Designing a minibinder for an LprI family protein

The target is a lysozyme inhibitor LprI family protein from Mucilaginibacter, possibly one domain of it.

Target sequence: MKNFLLPILLLVTATVFAQKTDYPKEVTPEIAKKINAKIENEIPALLVKLEKNNRERTDKFDEGIKFGVDTFKIERYFEEYMKVDYSTAGKESACNQAADKYDALMNRYYKLLMAKLKPKDRPSLIAAQRSWIAFRDNESKLFDVLCKDAYSGGGTKENIAMADHYYTLVKERTLKLFEYYAGLYN

Starting binder: MSEEERERKERLRKILKALGPTYRALSQAEFELIVAEDDPEALERVREAKRAVISAMQRVVRRIEQ

Folding the sequences together gives this model.
């Protein structure tokens, strides 16, 4: 059975950028700049879609739009990065970068939630976030154990699985904090 | 794969496995600085450290593939 890498390669054509080999390429700062420019060109259409069904301009509406744009950029960059560098190293790097960006969004929505909470209620959010951090670390330790040959059966791409697992943990918490913020009555 | 190459990759993987927990510890420290709201310089230093660890991880991962 032939290796499935073949179809990706021959569309990258005869120009300097298009003169690619049958292997993944490192995402250099110049390639990253091109990826980001491509995504920026997609934002006007996204904004039309996000604004289409909203009639009131509130701080929560504006943050909802911003959240939609920010998450779109993270996921689109992840996808474009992996089209260029689909190596094991590239996949792992893409997950780590996406996790870092979601970590920043998580802290943004933590701060927005804190601003909306009355002072007497703020300790509950702080406690919940500290508990989630502890869960994150213990979950990562458990997943590392589960990736070992004794449980995975060997052949596991452990580094990719670990990076993807961490990315998922942070993304899920970010989405949850946004949901709390977006659902606030006030 | 030669014995030298296998040993090199093993060492690089040990380094990578140390960087993950390091990043998570920095993210935890960042959160506590956010809670405290009293030292924007320290917060920026921790954010810089997080970026440096991500950069180091990317470099180490690339070297494993070489």
């Amino acid at each position: 059975m032939k290796n499935f890498l073949l179809p990706i390669l021959l569309l990258v054509t005869a120009t300097v950028f298009a003169q690619k080999t049958d292997y993944p390429k490192e995402v250099t700062p110049e390639i990253a700049k091109k990826i980001n420019a491509k995504i920026e060109n997609e934002i006007p259409a996204l904004l039309v879609k996000l604004e289409k069904n909203n009639r009131e301009r509130t701080d929560k509406f504006d943050e909802g739009i911003k959240f939609g744009v920010d998450t779109f950029k993270i996921e689109r960059y992840f996808e474009e990065y992996m089209k260029v560098d689909y190596s094991t190293a590239g996949k792992e790097s893409a997950c780590n970068q996406a996790a870092d960006k979601y970590d920043a969004l998580m802290n943004r929505y933590y701060k927005l939630l804190m601003a909306k909470l009355k002072p007497k209620d703020r300790p509950s959010l702080i406690a919940a976030q500290r508990s989630w951090i502890a869960f994150r670390d213990n979950e990562s330790k458990l997943f590392d154990v589960l990736c070992k040959d004794a449980y995975s059966g060997g052949g596991t791409k452990e580094n990719i699985a670990m990076a993807d697992h961490y990315y998922t943990l942070v993304k899920e918490r970010t989405l949850k904090l946004f949901e709390y913020y977006a659902g606030l009555y006030n | 794969m030669s014995e030298e190459e296998r040993e090199r990759k093993e060492r690089l993987r040990k380094i990578l496995k140390a960087l993950g927990p390091t990043y998570r510890a920095l993210s935890q420290a960042e959160f506590e600085l956010i809670v405290a709201e009293d030292d924007p310089e320290a917060l920026e230093r921790v954010r810089e450290a997080k970026r440096a660890v991500i950069s180091a991880m990317q470099r180490v991962v690339r070297r494993i593939e070489q």

Nothing here is measured; every structure and every effect on binding is a prediction.

Problem. How does glutamate in place of the binder's Gln58, on helix 2, look for binding?

Solution. Unremarkable, with predicted binding about unchanged. Glutamine rests against the target's Gln97 and glutamate hydrogen-bonds to it, to no evident advantage. The starting design remains the reference, the best so far, on which each step builds.

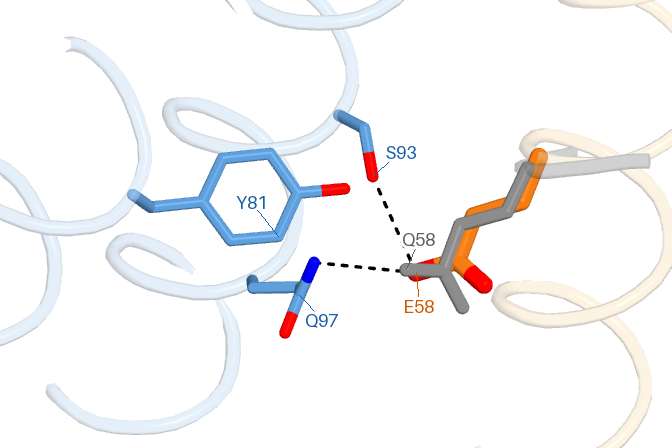
Glutamate in place of Gln58 near the target's Tyr81, Ser93 and Gln97, with the old side chain gray, the new one orange and target residues blue. Here and below, any dashes link polar atoms that lie close in one sampled model; the text counts only contacts that most of the models share.

Problem. Does phenylalanine in place of Glu32, on the binder's helix 1, leave binding intact?

Solution. No, it severely impairs predicted binding, and no reliable complex emerges. Glu32 forms a salt bridge with the target's Arg130. A bulky, uncharged ring cannot supply that pairing, which probably explains the loss. Glu32 stays.

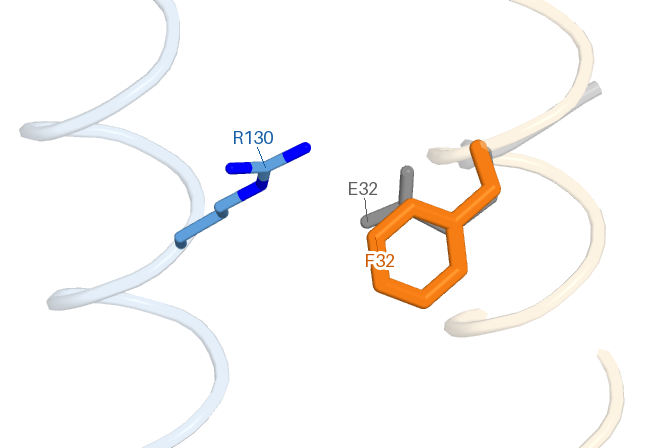
Phenylalanine in place of Glu32, with the target's Arg130.

Problem. Is complex formation favoured or disfavoured by arginine in place of Ile34, on helix 1, with phenylalanine in place of Met57, on helix 2?

Solution. Strongly disfavoured in the model, which cannot place the binder with confidence. Ile34 nestles against the target's Asn107, Tyr110 and Lys111, while Met57 only grazes the target's Asn96. A positive charge near that lysine may be unwelcome, but the added ring could also be responsible. Neither is kept.

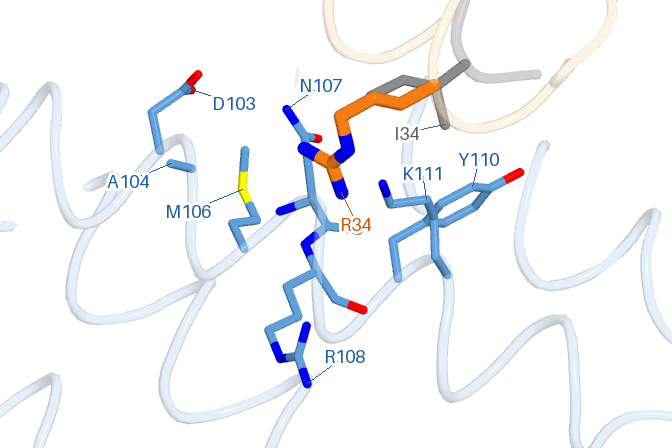
Arginine in place of Ile34, laid onto the earlier design's pose, near the target's Asn107, Tyr110 and Lys111.

Problem. If asparagine in place of Lys17, on helix 1, were adopted, would it be worth keeping?

Solution. Not especially; predicted binding barely changes. Lysine pairs with the target's Asp144 and Glu158, whereas asparagine makes no lasting contact. These salt bridges apparently contribute little, as is common for exposed ones. The reference stands.

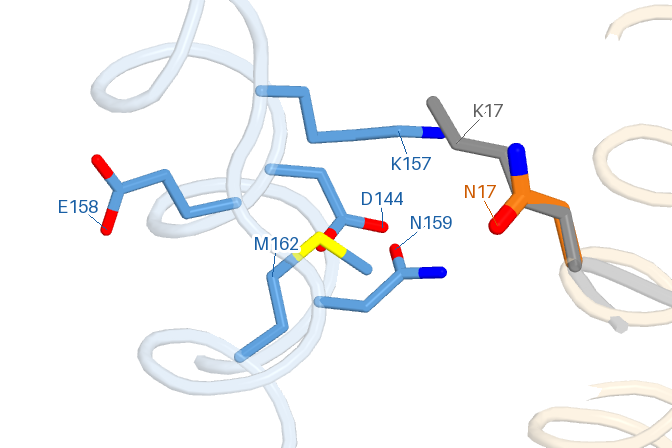
Asparagine in place of Lys17, near the target's Asp144 and Glu158.

Problem. Is a variant with lysine in place of both Arg51 and Gln58, on helix 2, going to bind worse?

Solution. No, it is predicted to bind better, and it becomes the reference. Position 51 has no consistent partner before or after in this comparison. Lys58 gives up the contact with the target's Gln97 and brushes its Val27, Tyr81 and Ser93. Such light contacts do not explain the gain, and neither substitution can take sole credit.

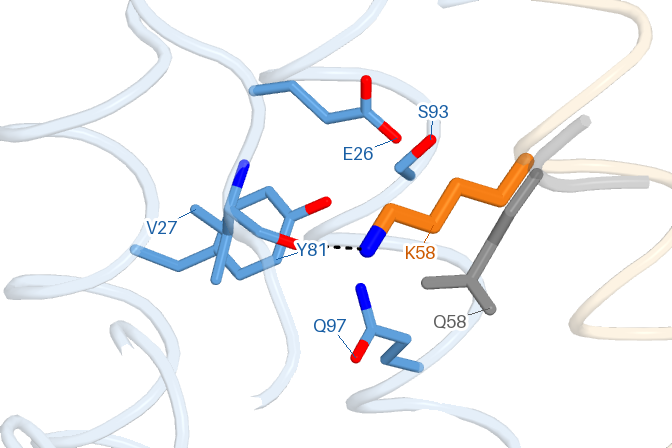
Lysine in place of Gln58, near the target's Val27, Tyr81, Ser93 and Gln97.

Problem. How does alanine in place of Gly20, on helix 1, look alongside aspartate in place of Glu65, on helix 2?

Solution. Unremarkable; computed binding holds level. Neither residue at position 20 engages the target. Glu65 lies against the target's Thr88 and Ala89 and hydrogen-bonds to their backbone, while the shorter aspartate holds only Ala89, which seems sufficient. The pair is set aside.

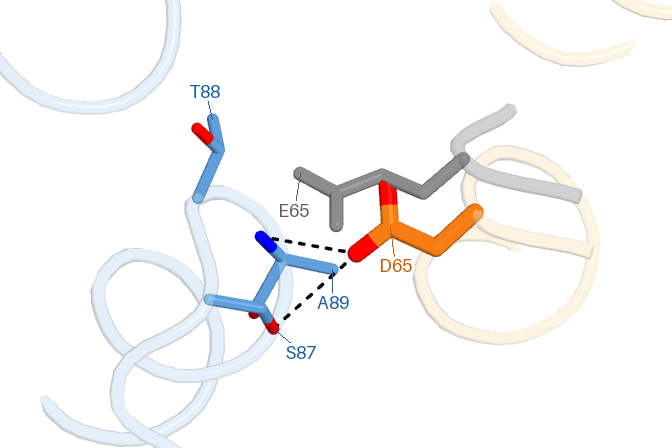
Aspartate in place of Glu65, beside the target's Ser87, Thr88 and Ala89.

Problem. Do aspartate in place of Arg24, on helix 1, and asparagine in place of Arg62, on helix 2, leave binding intact?

Solution. No, predicted binding falls sharply. Arg24 forms a salt bridge with the target's Asp137 and a backbone hydrogen bond with its Arg136. Aspartate loses these and sets like charges together, though it hydrogen-bonds to the target's Tyr166. Asn62 also forfeits a salt bridge to the target's Asp85. Either change could be costly, and both arginines stay.

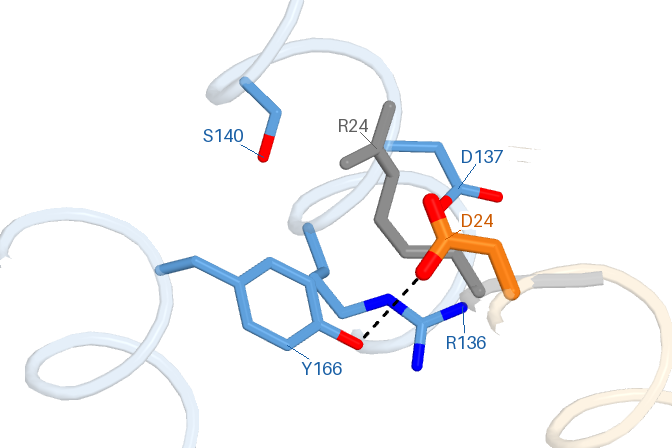
Aspartate in place of Arg24, near the target's Arg136, Asp137 and Tyr166.

Problem. Is complex formation favoured or disfavoured by tryptophan in place of Tyr23, on helix 1, with leucine in place of Lys58?

Solution. Disfavoured, by prediction. Like tyrosine, tryptophan hydrogen-bonds to the target's Asp100 and leans on its Tyr166, and it also reaches the target's Asn96. Leucine settles against the target's Ser93 and Gln97. Elsewhere, the binder's Leu16 and Lys17 lose contacts, so the larger ring may shift helix 1, though leucine could be the cause. The reference is unchanged.

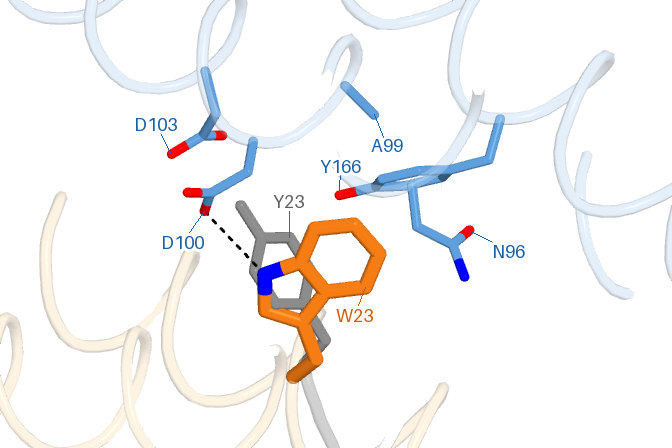
Tryptophan in place of Tyr23, near the target's Asn96, Asp100 and Tyr166.

Problem. If lysine in place of Pro21, on helix 1, were adopted, would it be worth keeping?

Solution. Yes, predicted binding improves, and this variant becomes the reference. Neither residue holds the target, and some contacts elsewhere even lapse. Proline lacks the backbone NH that a helix uses for hydrogen bonding, so replacing it may steady the binder itself.

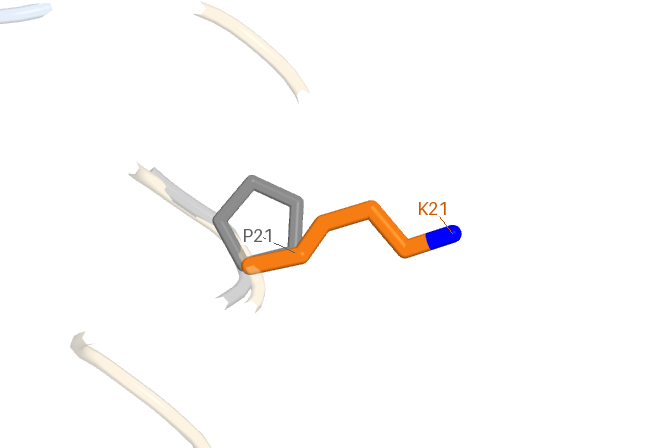
Lysine in place of Pro21, with no target residue close enough to be drawn.

Problem. Is the variant with methionine in place of Leu16, on helix 1, and alanine in place of Val61, on helix 2, going to bind worse?

Solution. No, better according to the model, and both substitutions enter the reference. Leucine skims the target's Glu92 and Asn159, methionine only Glu92. Alanine keeps valine's contact with the target's Ala89 but leaves its Glu92, and the binder's Arg62 gains a hydrogen bond to the target's Ser87. A small, helix-friendly residue may seat this end better, although methionine's share is unknown.

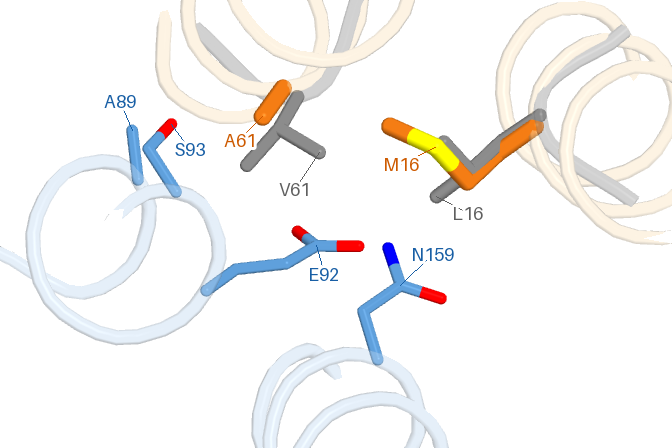
Methionine in place of Leu16 and alanine in place of Val61, near the target's Ala89, Glu92 and Asn159.

Problem. How does tryptophan in place of both Ser27 and Gln28, on helix 1, look for binding?

Solution. Very poor; predicted binding deteriorates badly, leaving no dependable arrangement of the complex. Ser27 hydrogen-bonds to the target's Asp103 and Arg136, and Gln28 lies against its Ile133. This snug, partly polar patch probably has no room for such large rings together. Both are dropped.

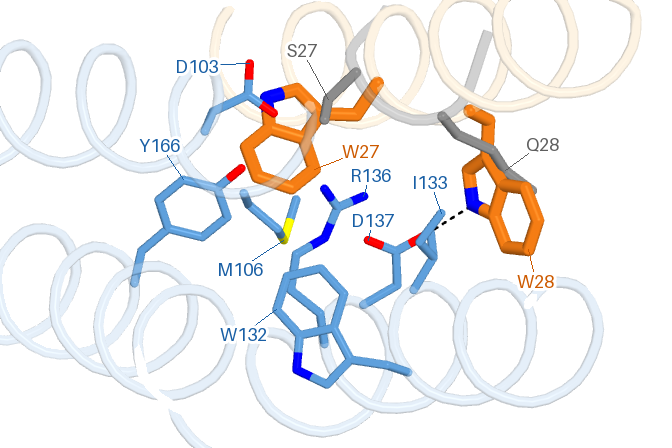
Tryptophan in place of Ser27 and Gln28, near the target's Asp103, Ile133 and Arg136.

Problem. Do arginine in place of Ala61 and proline in place of Glu65 leave binding intact?

Solution. No, they impair modelled binding and are discarded. Arginine adds a salt bridge to the target's Glu92 and a hydrogen bond to its Thr88. Proline, however, loses glutamate's hydrogen bonds to the target's Ser87 and Ala89, and may distort the helix end. That could outweigh the new contacts, or arginine may itself be too large.

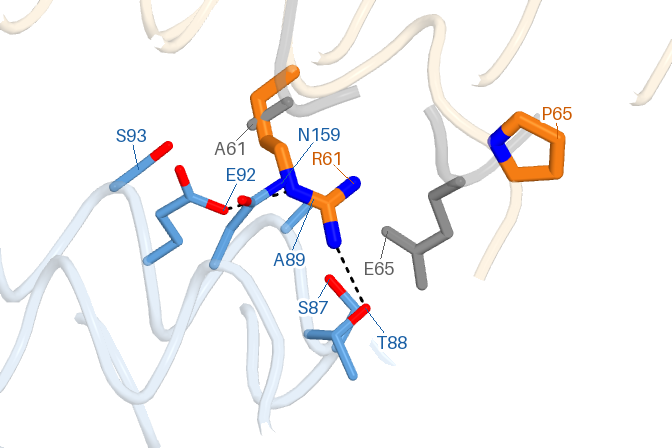
Arginine in place of Ala61 and proline in place of Glu65, near the target's Ser87, Thr88, Ala89 and Glu92.

Problem. Is complex formation favoured or disfavoured by phenylalanine in place of Tyr23?

Solution. Disfavoured in the prediction. The ring still lies against the target's Asp100 and Tyr166, but without the hydroxyl its hydrogen bond to Asp100 disappears. The binder's Ser27 also releases the target's Asp103, and a new salt bridge from the binder's Lys50 to that same Asp100 does not compensate. The hydroxyl evidently matters, so tyrosine stays.

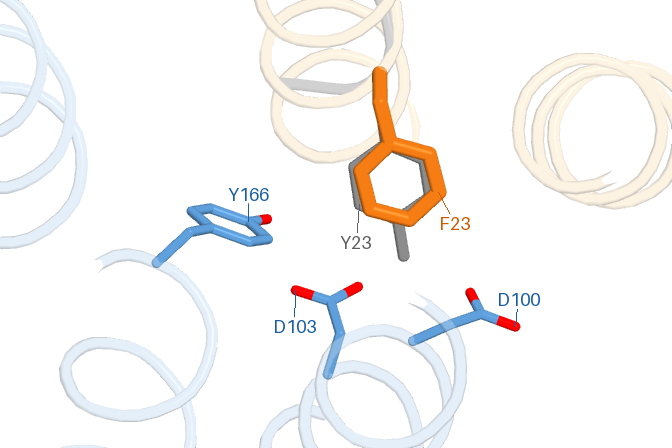
Phenylalanine in place of Tyr23, with the target's Asp100, Asp103 and Tyr166.

Problem. If aspartate in place of Glu65 and glutamate in place of the terminal Gln66 were adopted, would they be worth keeping?

Solution. Not especially; expected binding hardly moves. Aspartate trades the hydrogen bond to the target's Ser87 for contact with its Thr88, while still holding the backbone of its Ala89. Position 66 remains clear of the target. The reference stands.

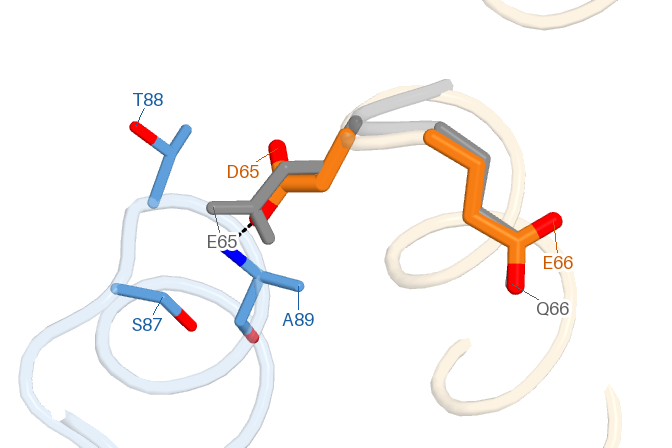
Aspartate in place of Glu65 and glutamate in place of Gln66, near the target's Ser87, Thr88 and Ala89.

Problem. Is the variant with histidine in place of Lys50, on helix 2, going to bind worse?

Solution. Yes, worse by prediction. Lysine forms a salt bridge with the target's Asp103, whereas histidine, shorter and mostly neutral, merely grazes that residue and the neighbouring Asp100. This acidic patch seems to need a long, positive side chain, and Lys50 is retained.

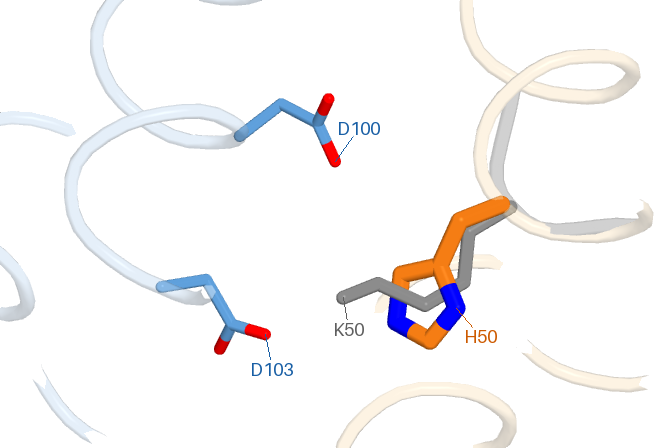
Histidine in place of Lys50, near the target's Asp100 and Asp103.

Problem. How does asparagine in place of Ile54, on helix 2, look together with aspartate in place of Glu65?

Solution. Poor; computed binding deteriorates, and neither is kept. Isoleucine fits against the target's Asn96 and Asp100, while asparagine scarcely reaches Asp100. The reference's links from Lys51 to the target's Asp100 and from Lys58 to the backbone of its Val27 also vanish. Asp65 behaves as in earlier neutral steps, so lost nonpolar packing at position 54 is the likelier cause.

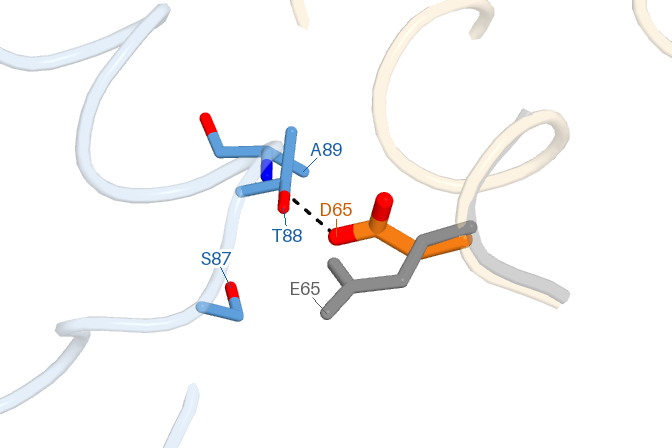
Aspartate in place of Glu65, with the target's Ser87, Thr88 and Ala89.

Problem. Do isoleucine in place of Lys17 and glutamine in place of Arg24 leave binding intact?

Solution. Yes, essentially untouched in the model, so the reference stands. Isoleucine abandons the target's Asp144. Glutamine loses the salt bridge to the target's Asp137, but keeps the backbone hydrogen bond with its Arg136, still lies against that residue and Tyr166, and hydrogen-bonds to its Ser140. Position 24 apparently manages without positive charge if these contacts survive.

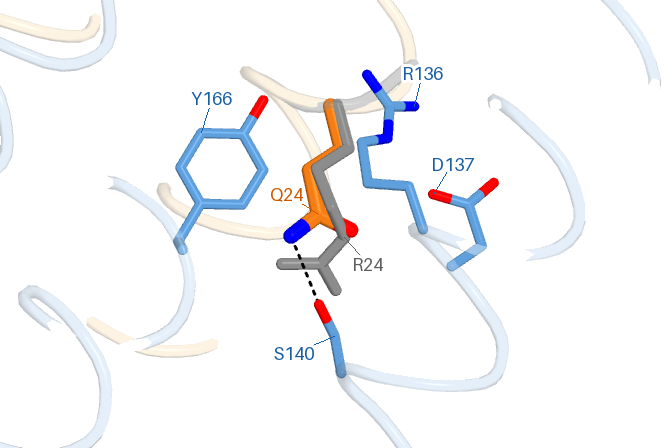
Glutamine in place of Arg24, near the target's Arg136, Asp137, Ser140 and Tyr166.

Problem. Is complex formation favoured or disfavoured by histidine in place of Arg13, on helix 1, with aspartate in place of Glu65?

Solution. Neither; predicted formation is about the same. Arginine brushes the target's Thr156 and Asn159, and histidine sits more firmly on Asn159. Aspartate again holds the target's Ala89, and the binder's Met16 closes on the target's Glu92. These adjustments bring no clear benefit and are not adopted.

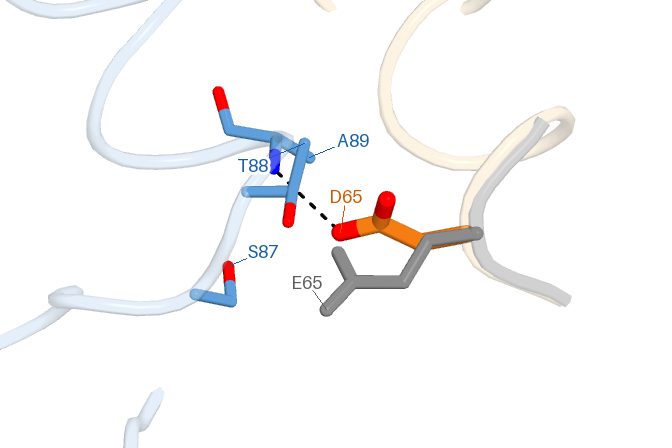
Aspartate in place of Glu65, shown against the target's Ser87, Thr88 and Ala89.

The best design is therefore the last reference, with methionine in place of Leu16, alanine in place of Val61, and lysine in place of Pro21, Arg51 and Gln58. It is predicted to bind far better than the starting design, with a confidently modelled interface.

Final binder: MSEEERERKERLRKIMKALGKTYRALSQAEFELIVAEDDPEALERVREAKKAVISAMKRVARRIEQ

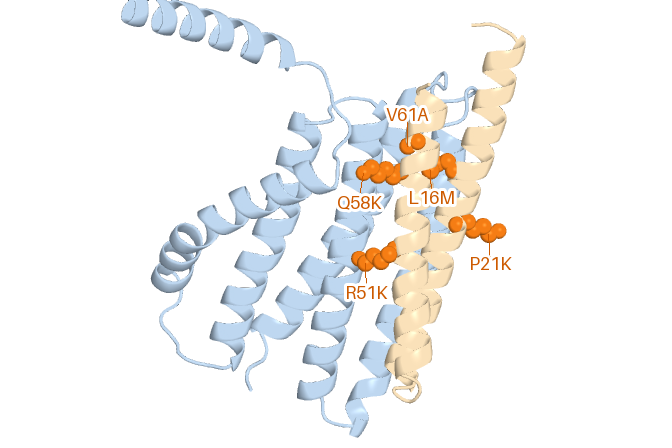
The final complex, with the target pale blue, the binder pale orange and side chains that differ from the start as orange spheres.

What does this target want from a binder? The clearest predictions favour a tyrosine at binder position 23 to hydrogen-bond to the target's Asp100, an acid at 32 facing its Arg130, and a lysine at 50 facing its Asp103. Paired substitutions suggest, less firmly, a small polar residue at 27, nonpolar side chains at 34 and 54, arginine or glutamine at 24, arginine at 62 and either acid at 65. The binder's Phe31 and Val35, never varied, lie against the target's Tyr110 and Ile133, and its Ile126, respectively.

The predictions also favour lysine over proline at binder position 21, lysines at 51 and 58 together, and Met16 with Ala61, while the charge at 17 appears dispensable. They argue against large rings at 27 and 28 together or at 32, and more tentatively against arginine at 34, aspartate at 24 and proline at 65.